# A nanobody against a molybdopterin synthase sulfur carrier subunit

The starting design is a 125-residue nanobody that rests its CDR loops on the strands and loops of its target, the molybdopterin synthase sulfur carrier subunit from Pirellulaceae. All structures here are models, and every gain, loss or preservation of binding is computed rather than measured.

Target sequence: MTSTAPLRILLFAGVRDAAGCDVANVAVDHPVTAAKVIESVAAQIPAAAPLIGVSRLAVDGRYVGPDHVIRHADVELALIPPVSGG

Starting nanobody: QVQLQESGGGLVQAGGSLRLSCAASGGTDSINIMGWFRQAPGKEREFVAASLRLVDETYYADSVRGRFTISRDNAKNTVYLEMNSLKPEDTAVYYCAARRGIDIRRRSSGSYDFWGQGTQVTVSS

Predicted complex (target, then binder):
């Protein structure tokens, strides 16, 4: 466990395009909620912040709600923007 | 327990095409990455292609990019590998593989949790 290690968040689809990169690394203290992770990514990438703010976090391939708690950095995290029809 | 079943292997002449299928069953809700590896005799199992369901993304090994296409039918929990312009060096046992998670760029066979039994593809001159 390391409270200083950044979380690595994969950026997909429109978020990747708006951010101009496919990974964001955010410094957060663990444990951290999904909502706080999203907020931290938006703060680091202002160009993509509106889209990040409406995106969902996936943890190890499953969408989670804003209150979901991330306890350590060895999970696979992704931000996925809303898609039409779904 | 996730189970993967390949089909579509066979013998094909060089320059030809073949389509592989892999159907997943049993506890597939957590499976977002399905893909293909291949193993020629005496060689290590190597990554071929993967499909990520959650975001509709694909990833290919350089050796097959432009010749192979991975696609999927989410209603059937099935992925396909369309192989075109086949070469003798594509001869191998092709394995369907699946993993939990979201990082489609992980190409090590050790990062995949579920495996099919394999289907033989033989490309003759």
């Amino acid at each position: 466990m390391t409270s200083t290690a950044p979380l690595r968040i994969l950026l997909f689809a429109g978020v990747r395009d708006a951010a101009g990169c496919d990974v964001a690394n955010v410094a957060v203290d663990h444990p951290v909620t999904a909502a706080k992770v999203i907020e931290s990514v938006a703060a680091q990438i202002p160009a993509a912040a509106p889209l990040i703010g409406v995106s969902r976090l996936a943890v190890d391939g499953r969408y989670v709600g804003p209150d979901h708690v991330i306890r350590h950095a060895d999970v696979e995290l992704a931000l996925i923007p809303p898609v039409s029809g779904g | 327990q996730v189970q993967l079943q390949e089909s579509g292997g066979g013998l094909v002449q060089a320059g030809g095409s073949l389509r592989l299928s892999c159907a997943a069953s049993g506890g597939t809700d957590s499976i977002n990455i399905m893909g293909w590896f291949r193993q020629a005799p005496g060689k290590e199992r190597e990554f071929v292609a993967a499909s990520l369901r959650l975001v509709d993304e694909t990833y290919y090994a350089d050796s097959v990019r432009g010749r192979f296409t991975i696609s999927r039918d989410n209603a059937k929990n099935t992925v396909y590998l369309e192989m075109n312009s086949l070469k003798p060096e594509d001869t191998a046992v092709y394995y369907c593989a699946a993993r939990r998670g979201i990082d489609i760029r992980r190409r090590s066979s050790g990062s995949y949790d579920f495996w099919g039994q394999g289907t033989q593809v033989t490309v003759s001159s």

Residues are numbered sequentially along each chain, not by an antibody scheme. In CDR1, N32 hydrogen-bonds to the backbone of target G61. In CDR2, L52, V55 and E57 gather around target F12, while L54 lies against target G61, Y63 and I80. In CDR3, I102 covers target F12, G61, E76 and A78, and charged residues pair with target R8, D22 and E76.

Every mutation is in the nanobody, and each variant is compared with its parent, the best design so far.

## The F12 patch and the loop around G61

L52 and E57 both lean on target F12, and E57 forms a salt bridge with target R16. Is the nanobody predicted to attach better after L52V/E57L?

No, less well. L57 still meets F12, but the salt bridge is gone, V52 has no stable contact, and N32 loses its hydrogen bond. Valine may be too short to reach the ring.

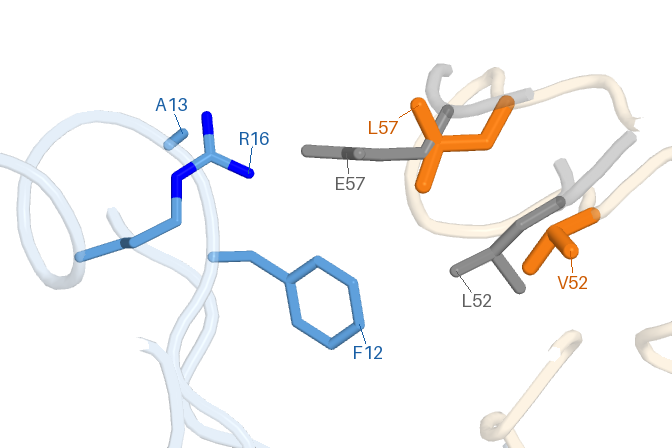
L52V/E57L beside target F12, A13 and R16, with old side chains in gray, new ones in orange and target residues in blue. Dashes in these pictures mark polar contacts in a single prediction; the text counts only contacts that most of the models share.

S30 only grazes target R62, and G101 skims target D60, G61 and E76. Is S30D/G101L expected to reinforce the interaction?

Yes, and this variant becomes the parent. D30 forms a salt bridge with R62, L101 packs against D60 and E76, and the nanobody's R100 gains a hydrogen bond to the D60 backbone. The charge pair and added packing seem to outweigh the losses, which include the salt bridge from R99 to target E76.

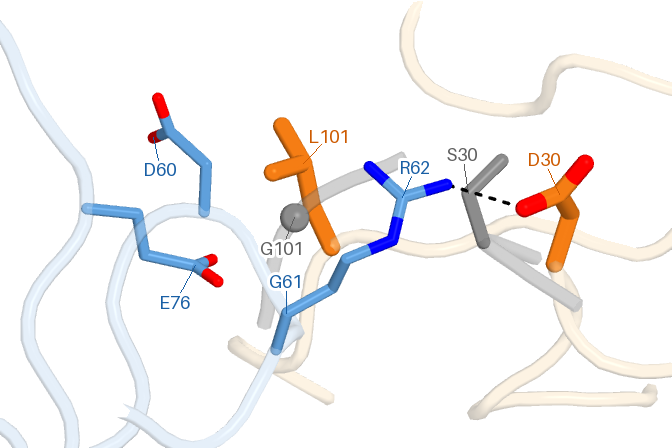
S30D/G101L with target D60, G61, R62 and E76.

L54 rests on target Y63 and I80. R100 lies along target D60, G61 and R62, bonding to the D60 backbone. Does L54F/R100K tighten or loosen predicted binding?

It loosens it. F54 only brushes Y63, K100 hardly reaches G61, and V55 leaves target F12. Lysine keeps the charge, but may be unable to copy the hydrogen bonding of arginine's broad, flat tip.

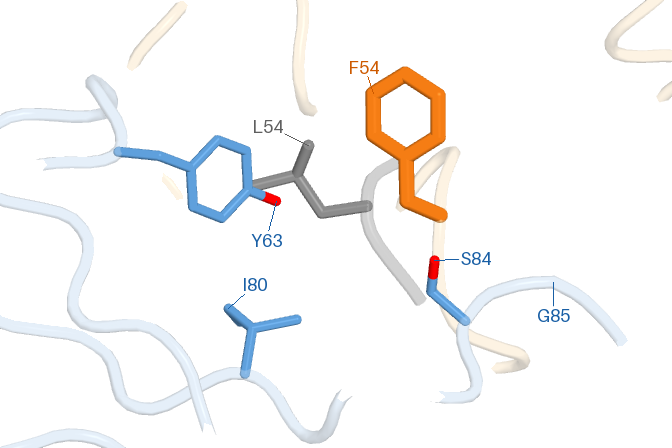
L54F with target Y63, I80, S84 and G85.

## CDR3 along the strands, with CDR2 alongside

L101 lies against target D60 and E76, while D103 touches target L10 and bonds to E76 through its backbone. Does L101E/D103K improve computed binding over the parent?

No, it declines sharply, and the model finds no reliable placement for the nanobody. A glutamate between two target acids would plausibly be repelled, though the charge reversal at 103 could also contribute.

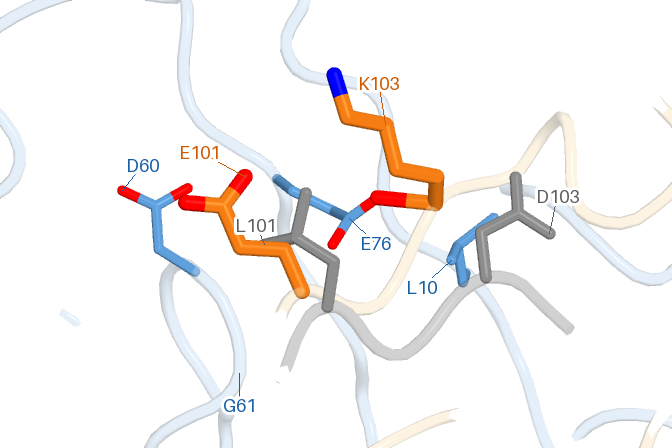
L101E/D103K with target L10, D60, G61 and E76.

Would L54G/D103A, which trims the side chains touching target Y63, I80 and L10, make a better binder?

Probably not; the prediction is far worse, with no dependable pose. Glycine removes the packing at 54. Alanine can still make backbone hydrogen bonds, but the aspartate side chain may help hold CDR3 in shape.

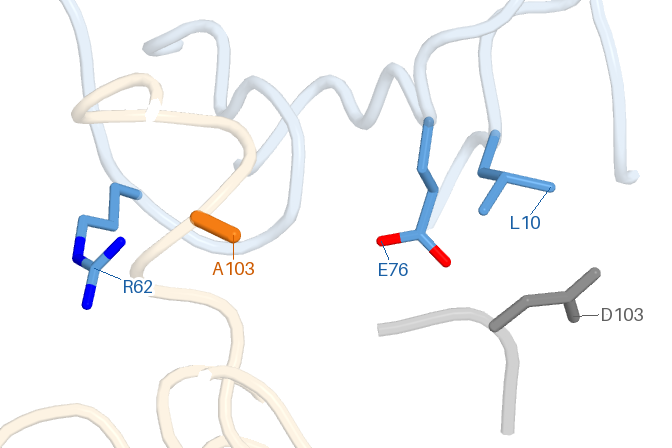
D103A, overlaid on the parent's pose, with target L10, R62 and E76.

L54 sits on target Y63 and I80, and R100 bonds to target D60 close to the like charge of target R62. Does the modelled nanobody attach better with L54F/R100E?

No, far less well, and its position becomes uncertain. This variant differs from L54F/R100K only at 100, so glutamate appears to suit that position less than lysine does. Repulsion from D60 may outweigh any attraction to R62.

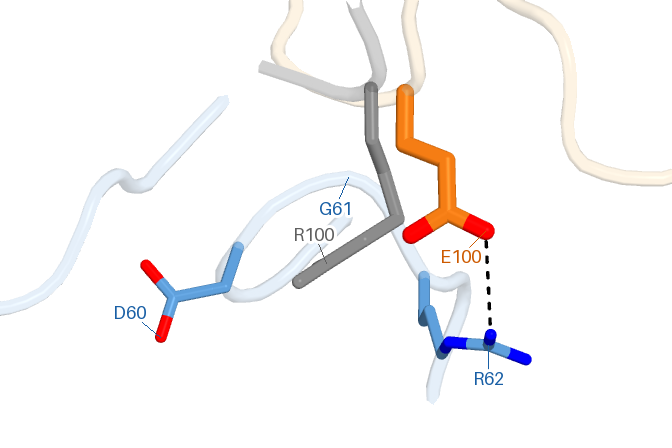
R100E with target D60, G61 and R62.

L52 contacts target F12, and D103 contacts target L10 and E76. Is L52D/D103G likely to reinforce the interaction?

No, it is predicted to undermine it severely, leaving no convincing pose. Aspartate is a poor partner for an aromatic face, and glycine may make CDR3 too flexible.

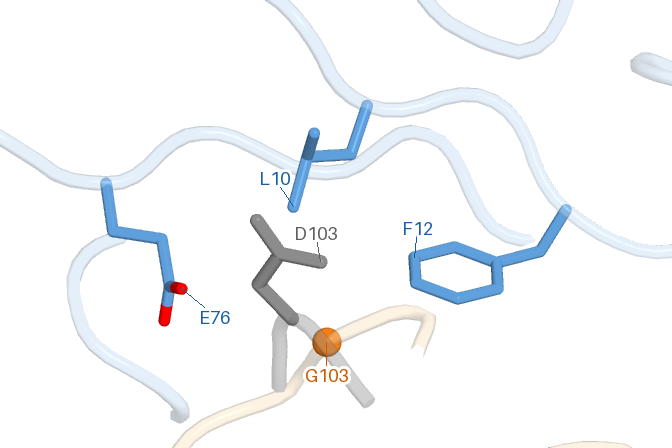
D103G with target L10, F12 and E76.

## The hydrophobic surface at A58, A78 and I80

L54 touches target Y63 and I80. I102 covers target F12, G61 and A78, with a backbone hydrogen bond to E76. With L54Y/I102F, is binding expected to tighten or loosen?

To tighten, and both mutations carry forward. F102 keeps those contacts and extends to target A58 and I80, whereas Y54 merely grazes target V83. The small alanines probably leave room for a ring, making F102 the likelier source of the gain, though neither mutation is tested alone.

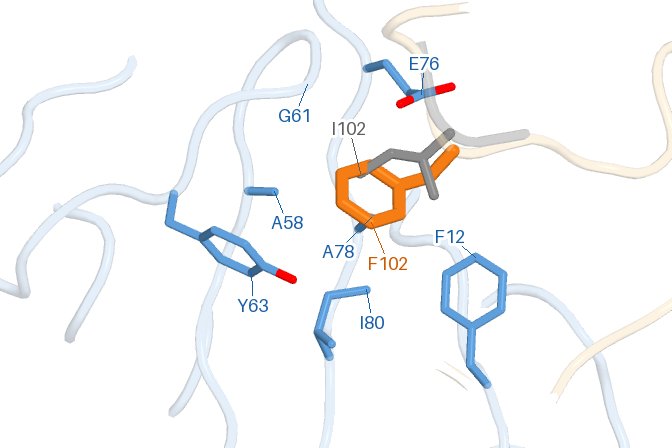
I102F with target F12, A58, G61, Y63, E76, A78 and I80.

L52 meets target F12, and F102 spans the surface from F12 to I80. Does L52N/F102L bind better than the parent in the model?

No, much worse. L102 keeps only the backbone bond to target E76, and N52 scarcely touches F12. Leucine seems unable to fill the ring's place, while asparagine offers little hydrophobic surface.

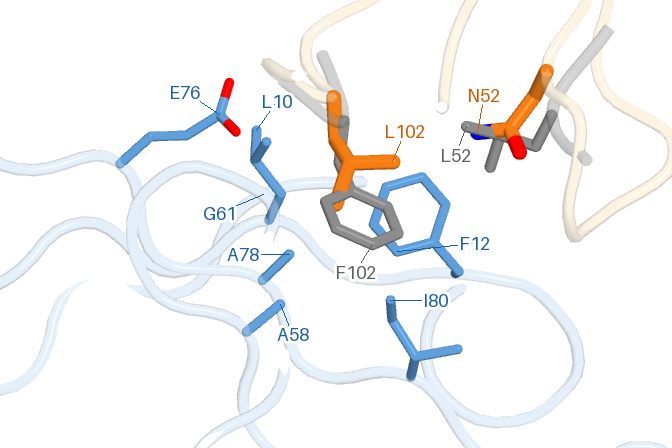
L52N/F102L with target L10, F12, A58, G61, E76, A78 and I80.

V55 now lies on target I80 and V83, and F102 also reaches I80. Would V55R/F102I make the binder better?

Probably not; it is predicted to be far worse and has no trustworthy pose. Isoleucine serves at 102 in earlier designs, so its return may not explain everything. A long, charged arginine on a hydrophobic patch is also suspect.

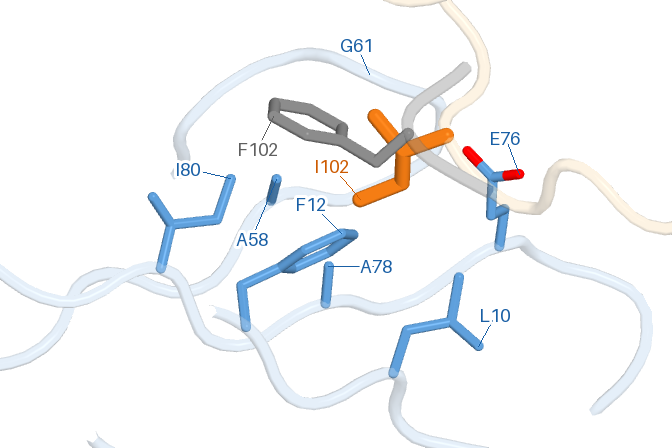
F102I with target L10, F12, A58, G61, E76, A78 and I80.

## The polar rim and the hydrophobic center

D30 pairs with target R62, and L101 packs against target D60 and E76. Is attachment predicted to improve after D30S/L101G?

No, it weakens greatly. S30 makes no lasting contact, and G101 only skims target G61 and E76. This reversal shows that the earlier pair of mutations still matters with F102 present, without separating their contributions.

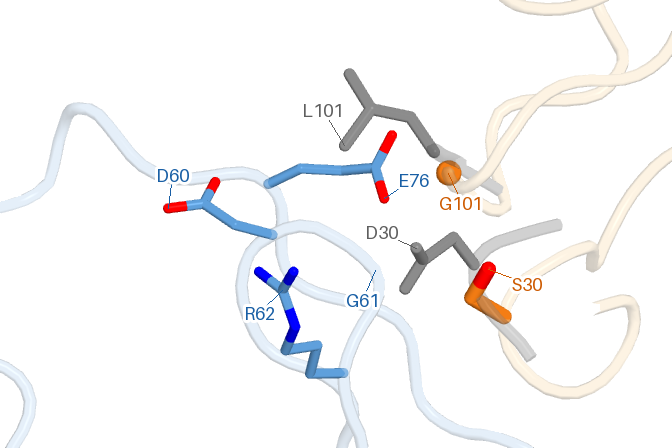
D30S/L101G with target D60, G61, R62 and E76.

Y54 brushes target V83, while F102 covers target F12, A58, G61, A78 and I80. Is Y54F/F102H expected to reinforce the interaction?

No, to undermine it badly, with no clear binding position. Histidine is smaller and more polar than phenylalanine, which probably suits this surface poorly. Losing the hydroxyl at 54 may also matter.

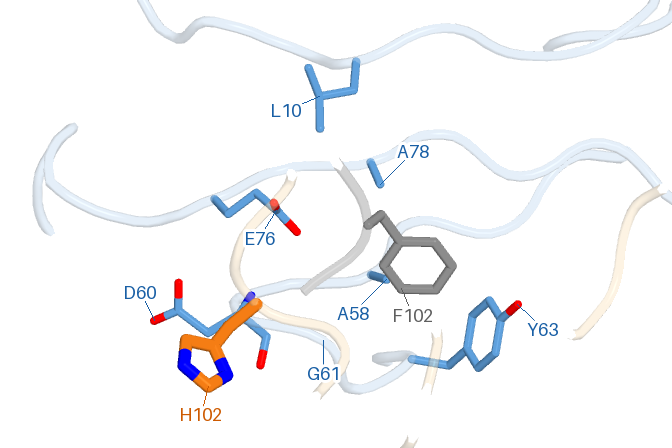
F102H, overlaid on the parent's pose, with target A58, G61, Y63, E76 and A78.

L52 rests on target F12, and V55 on target I80 and V83. Does L52H/V55P tighten or loosen modelled binding?

It loosens it. Yet H52 still meets F12, P55 touches F12 and I80, and Y54 gains hydrogen bonds to the backbone of target P81 and V83. These contacts do not explain the decline.

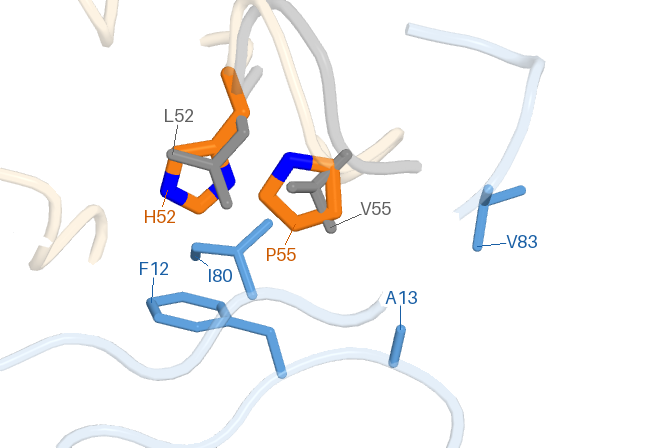
L52H/V55P with target F12, A13, I80 and V83.

L101 lies on target D60 and E76, and F102 on the surface around target A58 and A78. Compared with the parent, does L101F/F102Y improve predicted binding?

No, it falls steeply, although both new residues keep the same partners. The contacts give no explanation; a buried hydroxyl at 102 or excess bulk at 101 is only a guess.

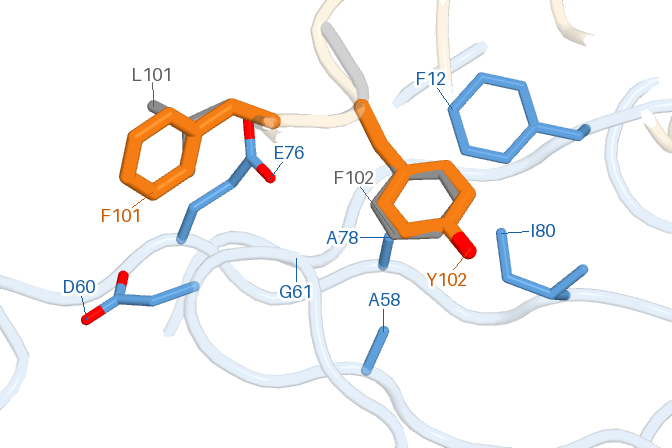
L101F/F102Y with target F12, A58, D60, G61, E76, A78 and I80.

## Around D60 and Y63

Y54 lightly touches target V83, and R100 bonds to the backbone of target D60. Would Y54L/R100D give a better binder?

Probably not; the computed result is far worse, with no settled pose. Leucine is tolerated at 54 in earlier parents, so suspicion falls on placing another acid beside D60.

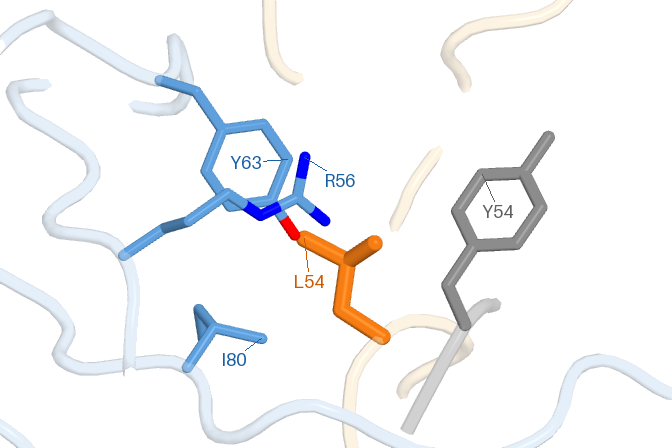
Y54L, overlaid on the parent's pose, with target R56, Y63 and I80.

R100 holds the target D60 backbone, and F102 covers the hydrophobic center. Is the nanobody expected to attach better after R100G/F102M?

No, much less well, and it cannot be placed reliably. Glycine has no side chain to make arginine's bond, and flexible methionine may be a poor substitute for a flat ring.

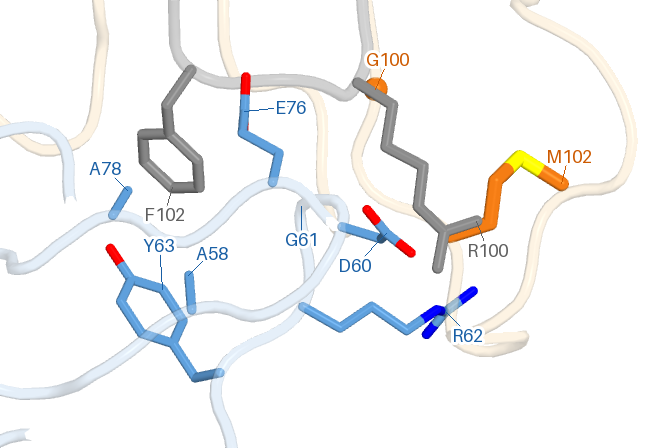
R100G/F102M, overlaid on the parent's pose, with target A58, D60, G61, R62, Y63, E76 and A78.

Y54 grazes target V83. E57 touches target F12, bonds to the A13 backbone and pairs with R16. Is Y54D/E57T likely to reinforce the interaction?

Yes, by prediction, and it becomes the parent. D54 hydrogen-bonds to target Y63, and V55 settles against target F12 and P81, while T57 only brushes F12. The new bond and repacking may more than repay the lost contacts of E57.

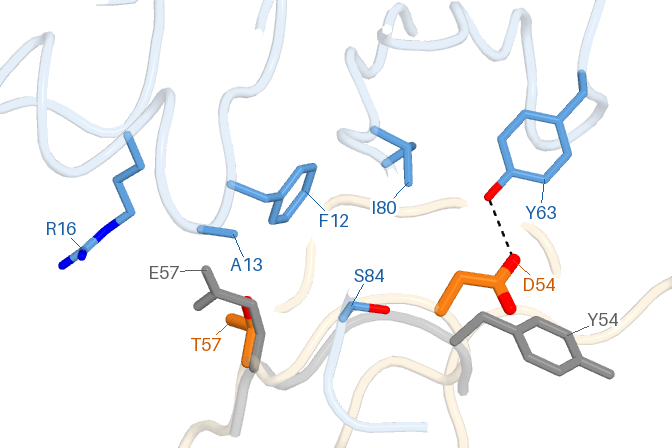
Y54D/E57T with target F12, A13, R16, Y63, I80 and S84.

T57 is in faint contact with target F12, and L101 packs on target D60 and E76. With T57V/L101N, does computed binding tighten or loosen?

It loosens greatly. V57 sits much as threonine does, but N101 keeps only E76, and R100 loses its bond to D60. Leucine may therefore help position its neighbor as well as supplying packing.

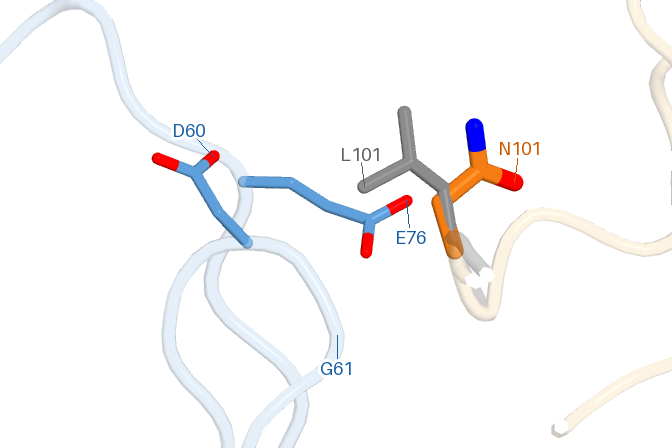
T57V/L101N with target D60, G61 and E76.

## The whole interface

The best design is the Y54D/E57T variant, which carries S30D/L54D/E57T/G101L/I102F relative to the start. It is predicted to bind far better than the starting nanobody, with a confidently modelled interface.

Final nanobody: QVQLQESGGGLVQAGGSLRLSCAASGGTDDINIMGWFRQAPGKEREFVAASLRDVDTTYYADSVRGRFTISRDNAKNTVYLEMNSLKPEDTAVYYCAARRLFDIRRRSSGSYDFWGQGTQVTVSS

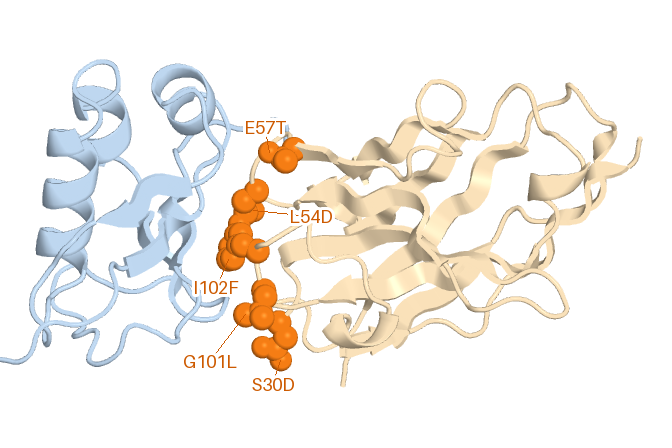
The final complex, with the target in pale blue, the nanobody in pale orange and side chains that differ from the start as orange spheres.

What does this target want from a binder? Mutations come in pairs, so single-position preferences are inferences. The predictions favor phenylalanine at 102, spread across target F12, A58, G61, Y63, A78 and I80. Beside it, they favor leucine at 101 against target D60 and E76, arginine at 100 bonding to the D60 backbone, and aspartate at 103 by target L10 and E76.

Around this center, the favored design uses hydrophobic L52 and V55 to cover target F12. Its polar contacts join D30 to target R62, N32 to the target G61 backbone, D54 to target Y63, and R105 to target D22. The salt bridge from position 57 appears dispensable, at least alongside D54.

The predictions argue against acids at 100 or 101, against shrinking L101, against short or polar residues at 52, and against replacing F102 or D103, even with a side chain as similar as tyrosine at 102.